A lysine on one of the target's loops sat in the thick of this interface, with aromatic rings against it and acidic side chains meeting its charge. The target was the ligand-binding domain protein of an AsnC/Lrp transcription regulator from Candidatus Woykebacteria, and the binder was a nanobody, numbered here sequentially along its chain. All structures and outcomes were computed, so experiments might tell a different story.

The target: MVKAIVLIDCRVGKPTAVSSALRELMGHPKGNSSARVLAADSVTGPFDVIAAIESDTLDKIGQFVTDVIQNVDGVLRTETCLCLAA

The starting nanobody: QVQLAETGGGLVQPGGARTLSCAASESISSFVLMGWYRQAPGKPRELVAEIFRIGYINYGDSLKGRFTISRDNAANTVNLQMNNLAPEDTALYYCNAERRIDDIPFDYWGQGTQVTVSS

Here is the predicted structure of the unmutated complex.
Amino acid sequence: MVKAIVLIDCRVGKPTAVSSALRELMGHPKGNSSARVLAADSVTGPFDVIAAIESDTLDKIGQFVTDVIQNVDGVLRTETCLCLAA
Amino acid sequence: QVQLAETGGGLVQPGGARTLSCAASESISSFVLMGWYRQAPGKPRELVAEIFRIGYINYGDSLKGRFTISRDNAANTVNLQMNNLAPEDTALYYCNAERRIDDIPFDYWGQGTQVTVSS
């Protein structure tokens, strides 16, 4: 499995709505499935929302960020950080 | 205990269509995610389709747009319409549902229904 942390900038007033929308997409991977949101939280700091996602391939991580996360109302831009193996 | 019951499997001719139905013992609105998976002998289980409670839908990569998942709240079922079936679609098809309790995911699986596409 490939895990990523997505750092999300939001329009003013939108971080709670964005984190709530992403939390509705929570699910763990089952078999050879698409990416899942593991967690999503509004945060303090240079970004507004942090999401953890997991998938079986790197390509599916990128597709999920582009097709799903970036299309959530209120998302301005994202930074995807791949988790290194422990 | 949550129970999922798949129906609609069986033998189908190539090019045929079939609808699988998954009935849940509890309201389908109580699950954040429901879906269909399939497994052919000797192959890993793969996602066919899934639908999130908020309406977002994912399809598996290998399905070429031939399959459609939908939710029927009145019947309390999640349905999979399969069109233009080919021998490669022969597999055991499983219903899956996910619930979160205190942010902990719990998965429920049906026993599966066999779809066999004859040559």

That lysine was Lys30. Around it, the target offered the charges of Arg23, Glu24 and Arg36, and the greasy side chains of Leu25, Met26 and Val68.

We began in the binder's CDR2. After I54S+Y56F, the candidate showed a predicted loss in affinity relative to the starting design. Ile54 had rested on the target's Glu24 and Leu25, and Tyr56 on Leu25 and Val68, but now no reliable binding arrangement emerged. Less hydrophobic cover or the missing tyrosine hydroxyl could have been responsible.

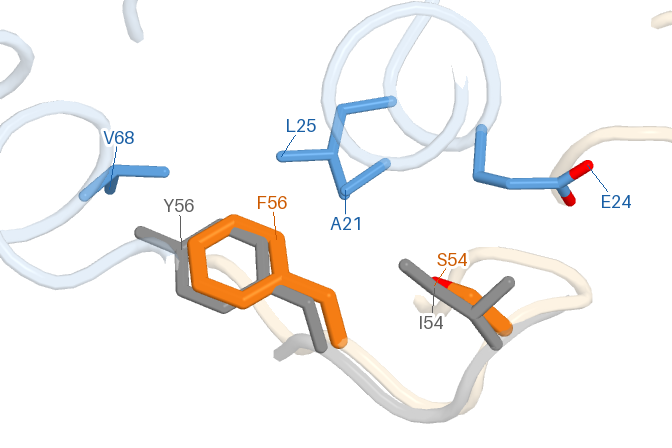
I54S+Y56F beside the target's Glu24, Leu25 and Val68, with old side chains gray, new ones orange and target residues blue. The close-ups each come from a single predicted structure, whose polar contacts are dashed; the description keeps to bonds found in a majority of the models.

Incorporating L33Y, in CDR1, reduced predicted affinity. Leu33 had only grazed the target's Gly27, Lys30 and Arg36. With tyrosine the complex could not be placed with confidence, perhaps because the ring fitted poorly among these neighbors.

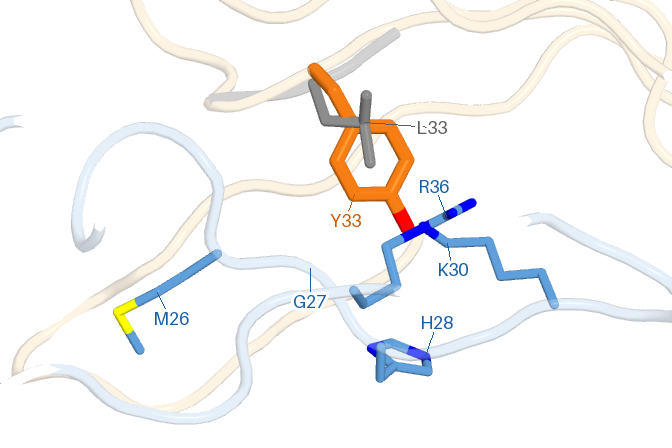
L33Y overlaid on the earlier pose, near the target's Gly27, Lys30 and Arg36.

When R100L was made in CDR3, predicted binding went up sharply. Like the arginine, leucine lay against the target's Met26, but it brought no positive charge near Arg23, which plausibly suited this patch. Elsewhere, the salt bridge to the target's Arg36 passed from the binder's Glu50 to Glu98, Glu50 hydrogen-bonded to the backbone of target Ser34, and Phe52 settled against Arg36. The binder's Tyr56 left Leu25, and its Asp61 lost a salt bridge to Lys60. This became the best design so far.

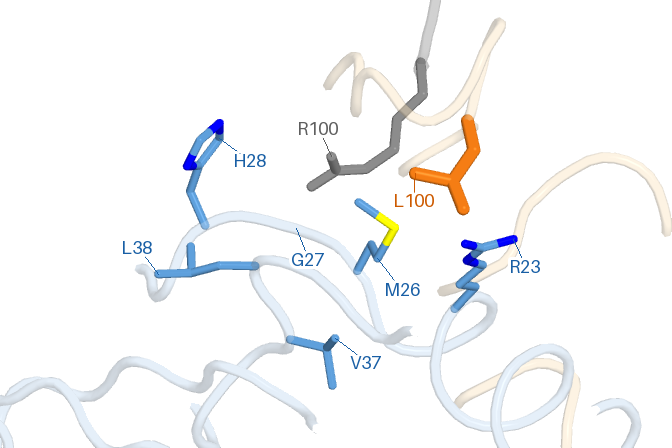
R100L with the target's Arg23, Met26 and Gly27.

After R53Y+E98D, modelled affinity fell far below the best design so far. The binder's Arg53 had paired with the target's Glu24, and its Glu98 with Lys30 and Arg36. No trustworthy pose remained. Tyrosine lacks the charge and aspartate has a shorter reach, so either could have hurt.

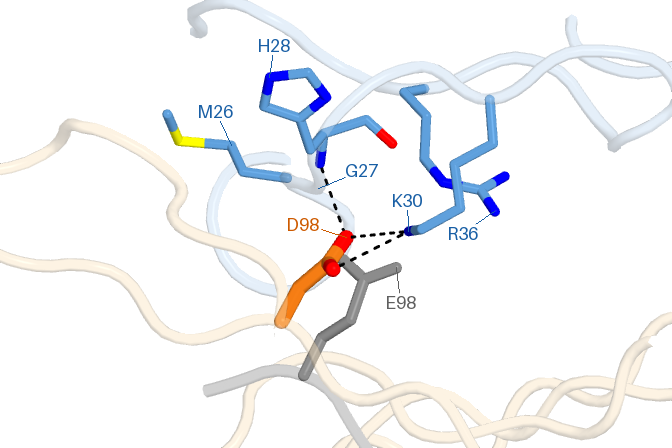
E98D near the target's Lys30 and Arg36.

Incorporating L33Y, now alongside Leu100, cut predicted affinity steeply. Leucine had just brushed the target's Lys30 and Arg36, and tyrosine again left the docking uncertain.

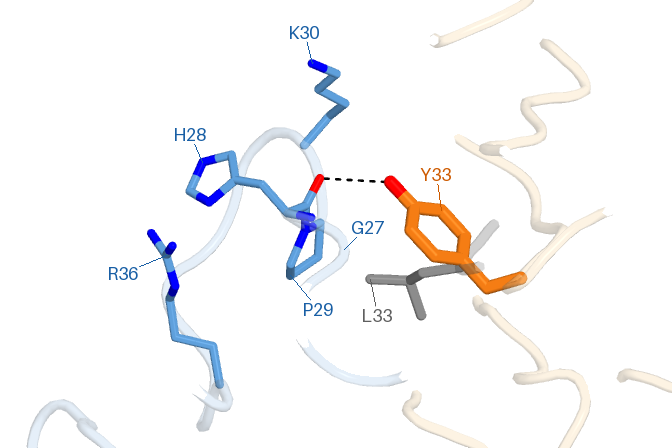
L33Y beside the target's His28, Lys30 and Arg36.

With P105N in CDR3, computed binding went up. Proline had leaned on the target's Gly27, whereas asparagine hydrogen-bonded to the backbone of Met26. An amide can satisfy exposed backbone as proline cannot, which probably helped. Asn105 joined Leu100 in the best design so far.

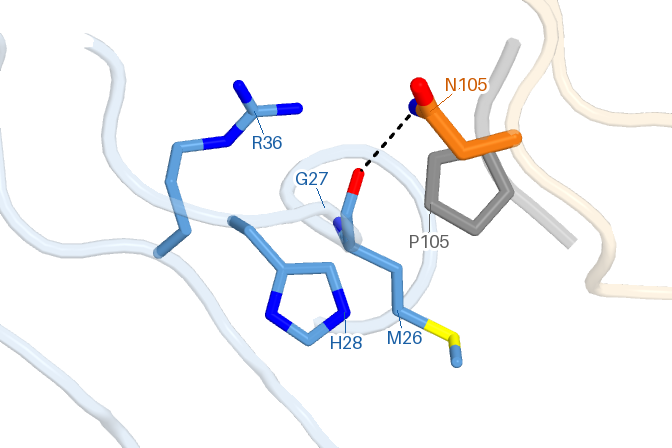
P105N next to the target's Met26 and Gly27.

After R53S, the binder showed a large predicted loss in affinity. The salt bridge to the target's Glu24 vanished, and serine found no lasting partner. The binder's Ile54 also slipped off Glu24, while Tyr56 picked up the target's Asp67. A long, positive side chain seemed to anchor this stretch of CDR2.

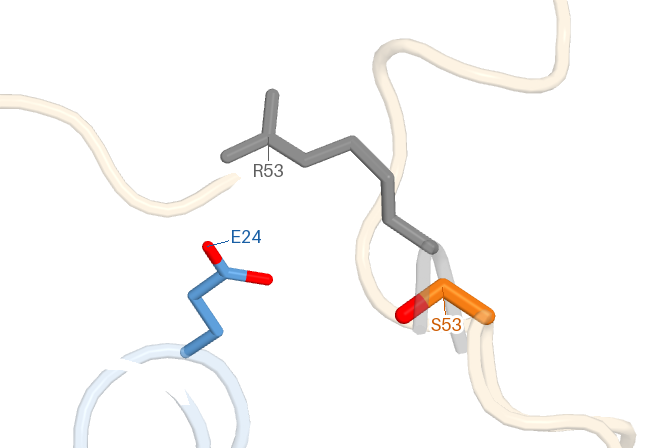
R53S opposite the target's Glu24.

Incorporating E50I greatly reduced expected affinity. Glutamate had hydrogen-bonded to both the backbone and side chain of the target's Ser34. Isoleucine can do neither, which may explain why no dependable complex appeared.

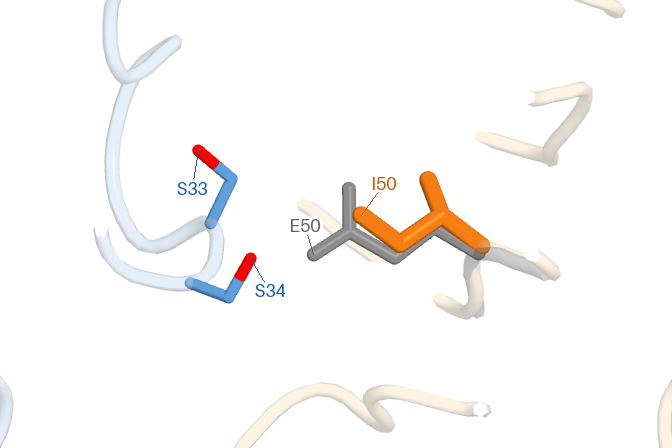
E50I overlaid on the earlier pose, by the target's Ser33 and Ser34.

When I54L was made, predicted binding went down a long way. Isoleucine had covered the target's Glu24 and Leu25, while leucine touched Ala21 instead. The binder's Glu50 regained its bridge to Arg36, but Leu47 lost a backbone hydrogen bond to the target's Asn32. Since these side chains are isomers, the branching itself apparently mattered.

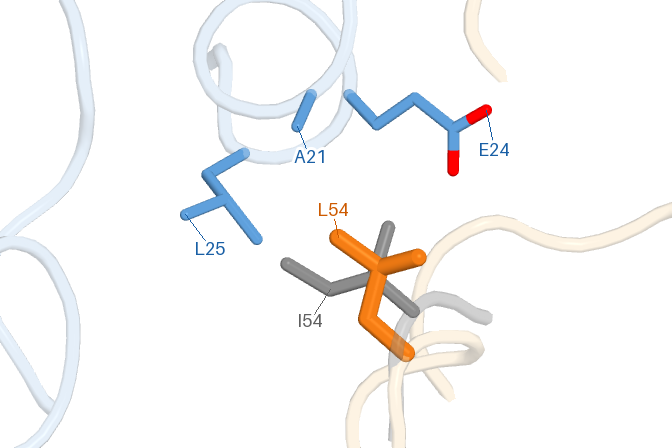
I54L among the target's Ala21, Glu24 and Leu25.

After L33F+E98S, computed affinity was far below the best design so far. Leu33 had lightly touched the target's Lys30 and Arg36, and Glu98 had bridged both. The candidate had no convincing pose. Losing that acid was a natural suspect, although the new ring could have contributed.

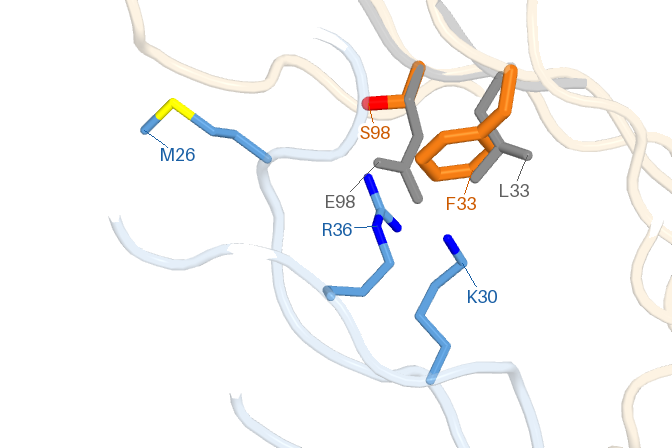
L33F+E98S overlaid on the earlier pose, near the target's Lys30 and Arg36.

Incorporating F31L+L33Y boosted predicted affinity. Neither Phe31 nor Leu31 held a steady contact with the target, and Tyr33 skimmed Lys30 and Arg36 much as leucine had. The binder's Asn58 even lost touch with the target's Ser34, so contacts did not explain the gain. Perhaps the smaller residue at 31 let CDR1 accommodate tyrosine, though Asn105 had also arrived since L33Y was last tried. Both mutations were carried forward.

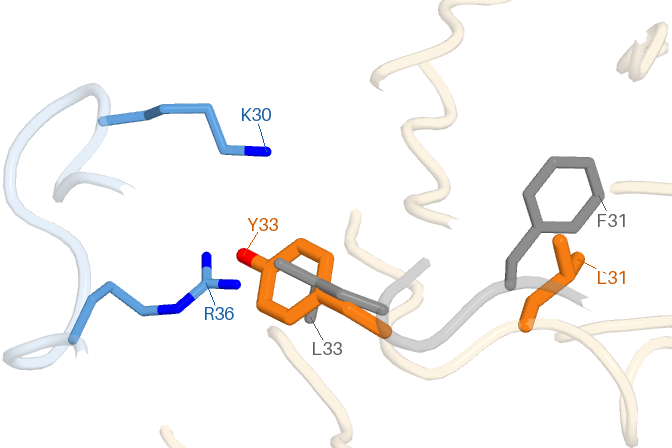
F31L+L33Y with the target's Lys30 and Arg36.

With Y33L+D103S, modelled binding went down. Position 33 kept its glancing contact with the target's Lys30 and Arg36, and the binder's Asn58 returned to Ser34. Asp103 had pressed against the target's Met26, which serine hardly reached. That looser fit may have cost something, but the two mutations could not be separated.

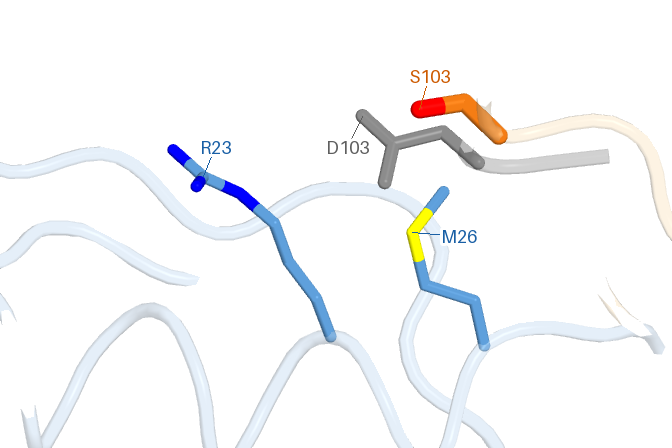
D103S near the target's Arg23 and Met26.

After L100R+N105P, the binder showed a steep predicted loss in affinity. Leu100 had been skirting the target's Arg23, Glu24 and Met26, while Asn105 had bonded to the Met26 backbone and rested on Gly27. Restoring the original residues left no clear binding mode, consistent with their earlier individual results.

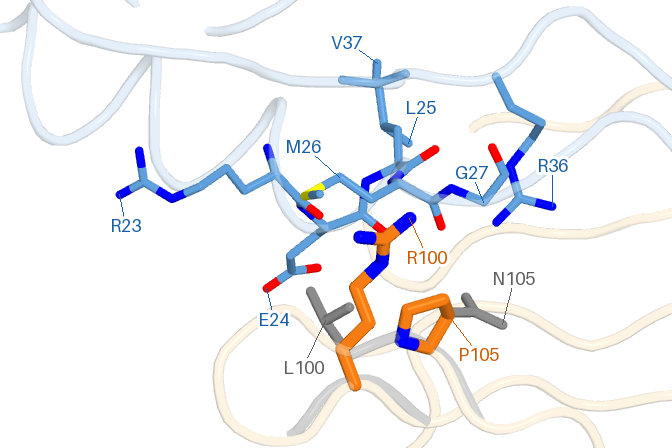
L100R+N105P overlaid on the earlier pose, by the target's Arg23, Met26 and Gly27.

Incorporating F52Y sharply reduced computed affinity. Phenylalanine had lain against the target's Leu25 and Arg36, and tyrosine kept only Leu25. The added hydroxyl presumably had no comfortable place, displacing the ring from the arginine.

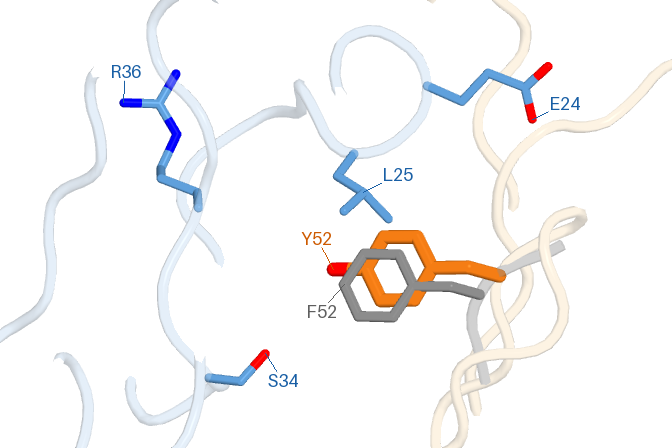
F52Y with the target's Leu25, Ser34 and Arg36.

When R53Y+N105L was made, predicted binding went down heavily. The new side chains could supply neither Arg53's salt bridge to the target's Glu24 nor Asn105's hydrogen bond to the Met26 backbone, and the pose became unreliable. Either loss might have been enough.

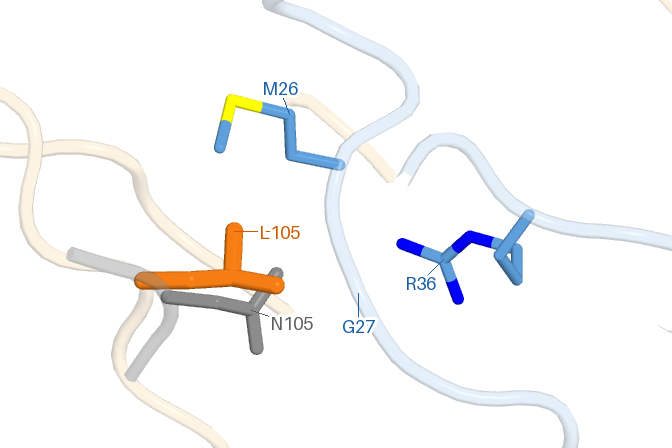
N105L near the target's Met26 and Gly27, overlaid on the earlier pose.

After Y33W, expected affinity dropped far below the best design so far. Tyrosine had only brushed the target's Lys30 and Arg36, and with tryptophan no credible complex formed in the model. The double ring was probably too bulky for this spot.

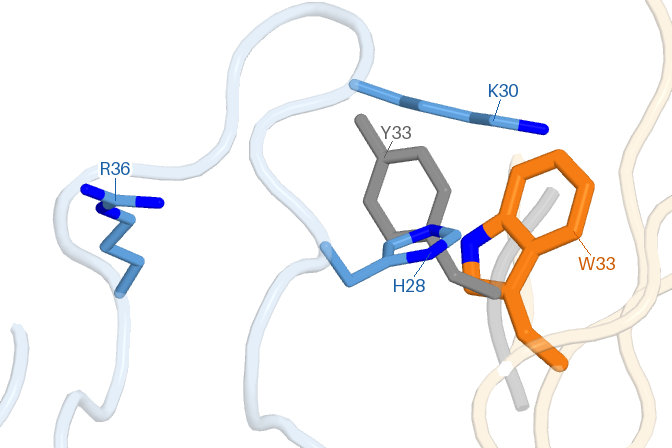
Y33W beside the target's His28, Lys30 and Arg36.

The best design overall therefore carried F31L+L33Y+R100L+P105N. It was predicted to bind far better than the starting nanobody, with a confidently modelled interface.

Its sequence: QVQLAETGGGLVQPGGARTLSCAASESISSLVYMGWYRQAPGKPRELVAEIFRIGYINYGDSLKGRFTISRDNAANTVNLQMNNLAPEDTALYYCNAERLIDDINFDYWGQGTQVTVSS

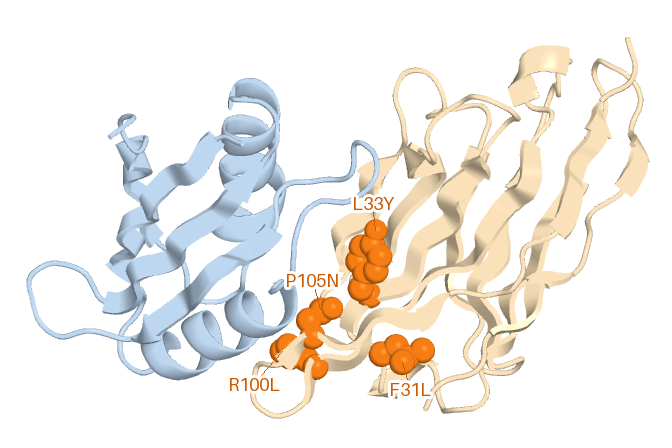
The whole final complex, with the target pale blue, the binder pale orange and the side chains that differ from the start as orange spheres.

So what did this target want? The predictions favored a binder that surrounded its Lys30, with acids at 98 and 107, a hydrogen bond from Asn96, and the rings of Tyr37 and Trp109. Glu98 also reached the target's Arg36. In CDR2, they favored glutamate at 50 for the target's Ser34, phenylalanine at 52 for Leu25 and Arg36, arginine at 53 for Glu24, and isoleucine at 54 for Glu24 and Leu25, with Tyr56 resting on Val68. Around the target's Met26, they preferred uncharged leucine at 100 and asparagine at 105 to engage the backbone, with Asp103 packed alongside.

They argued against stripping away those charged and hydrogen-bonding partners, putting arginine at 100 or tryptophan at 33, and even such modest swaps as F52Y and I54L. Tyrosine at 33 was favored only in the design that also held leucine at 31 and asparagine at 105, so it had to be judged together with the rest of the binder.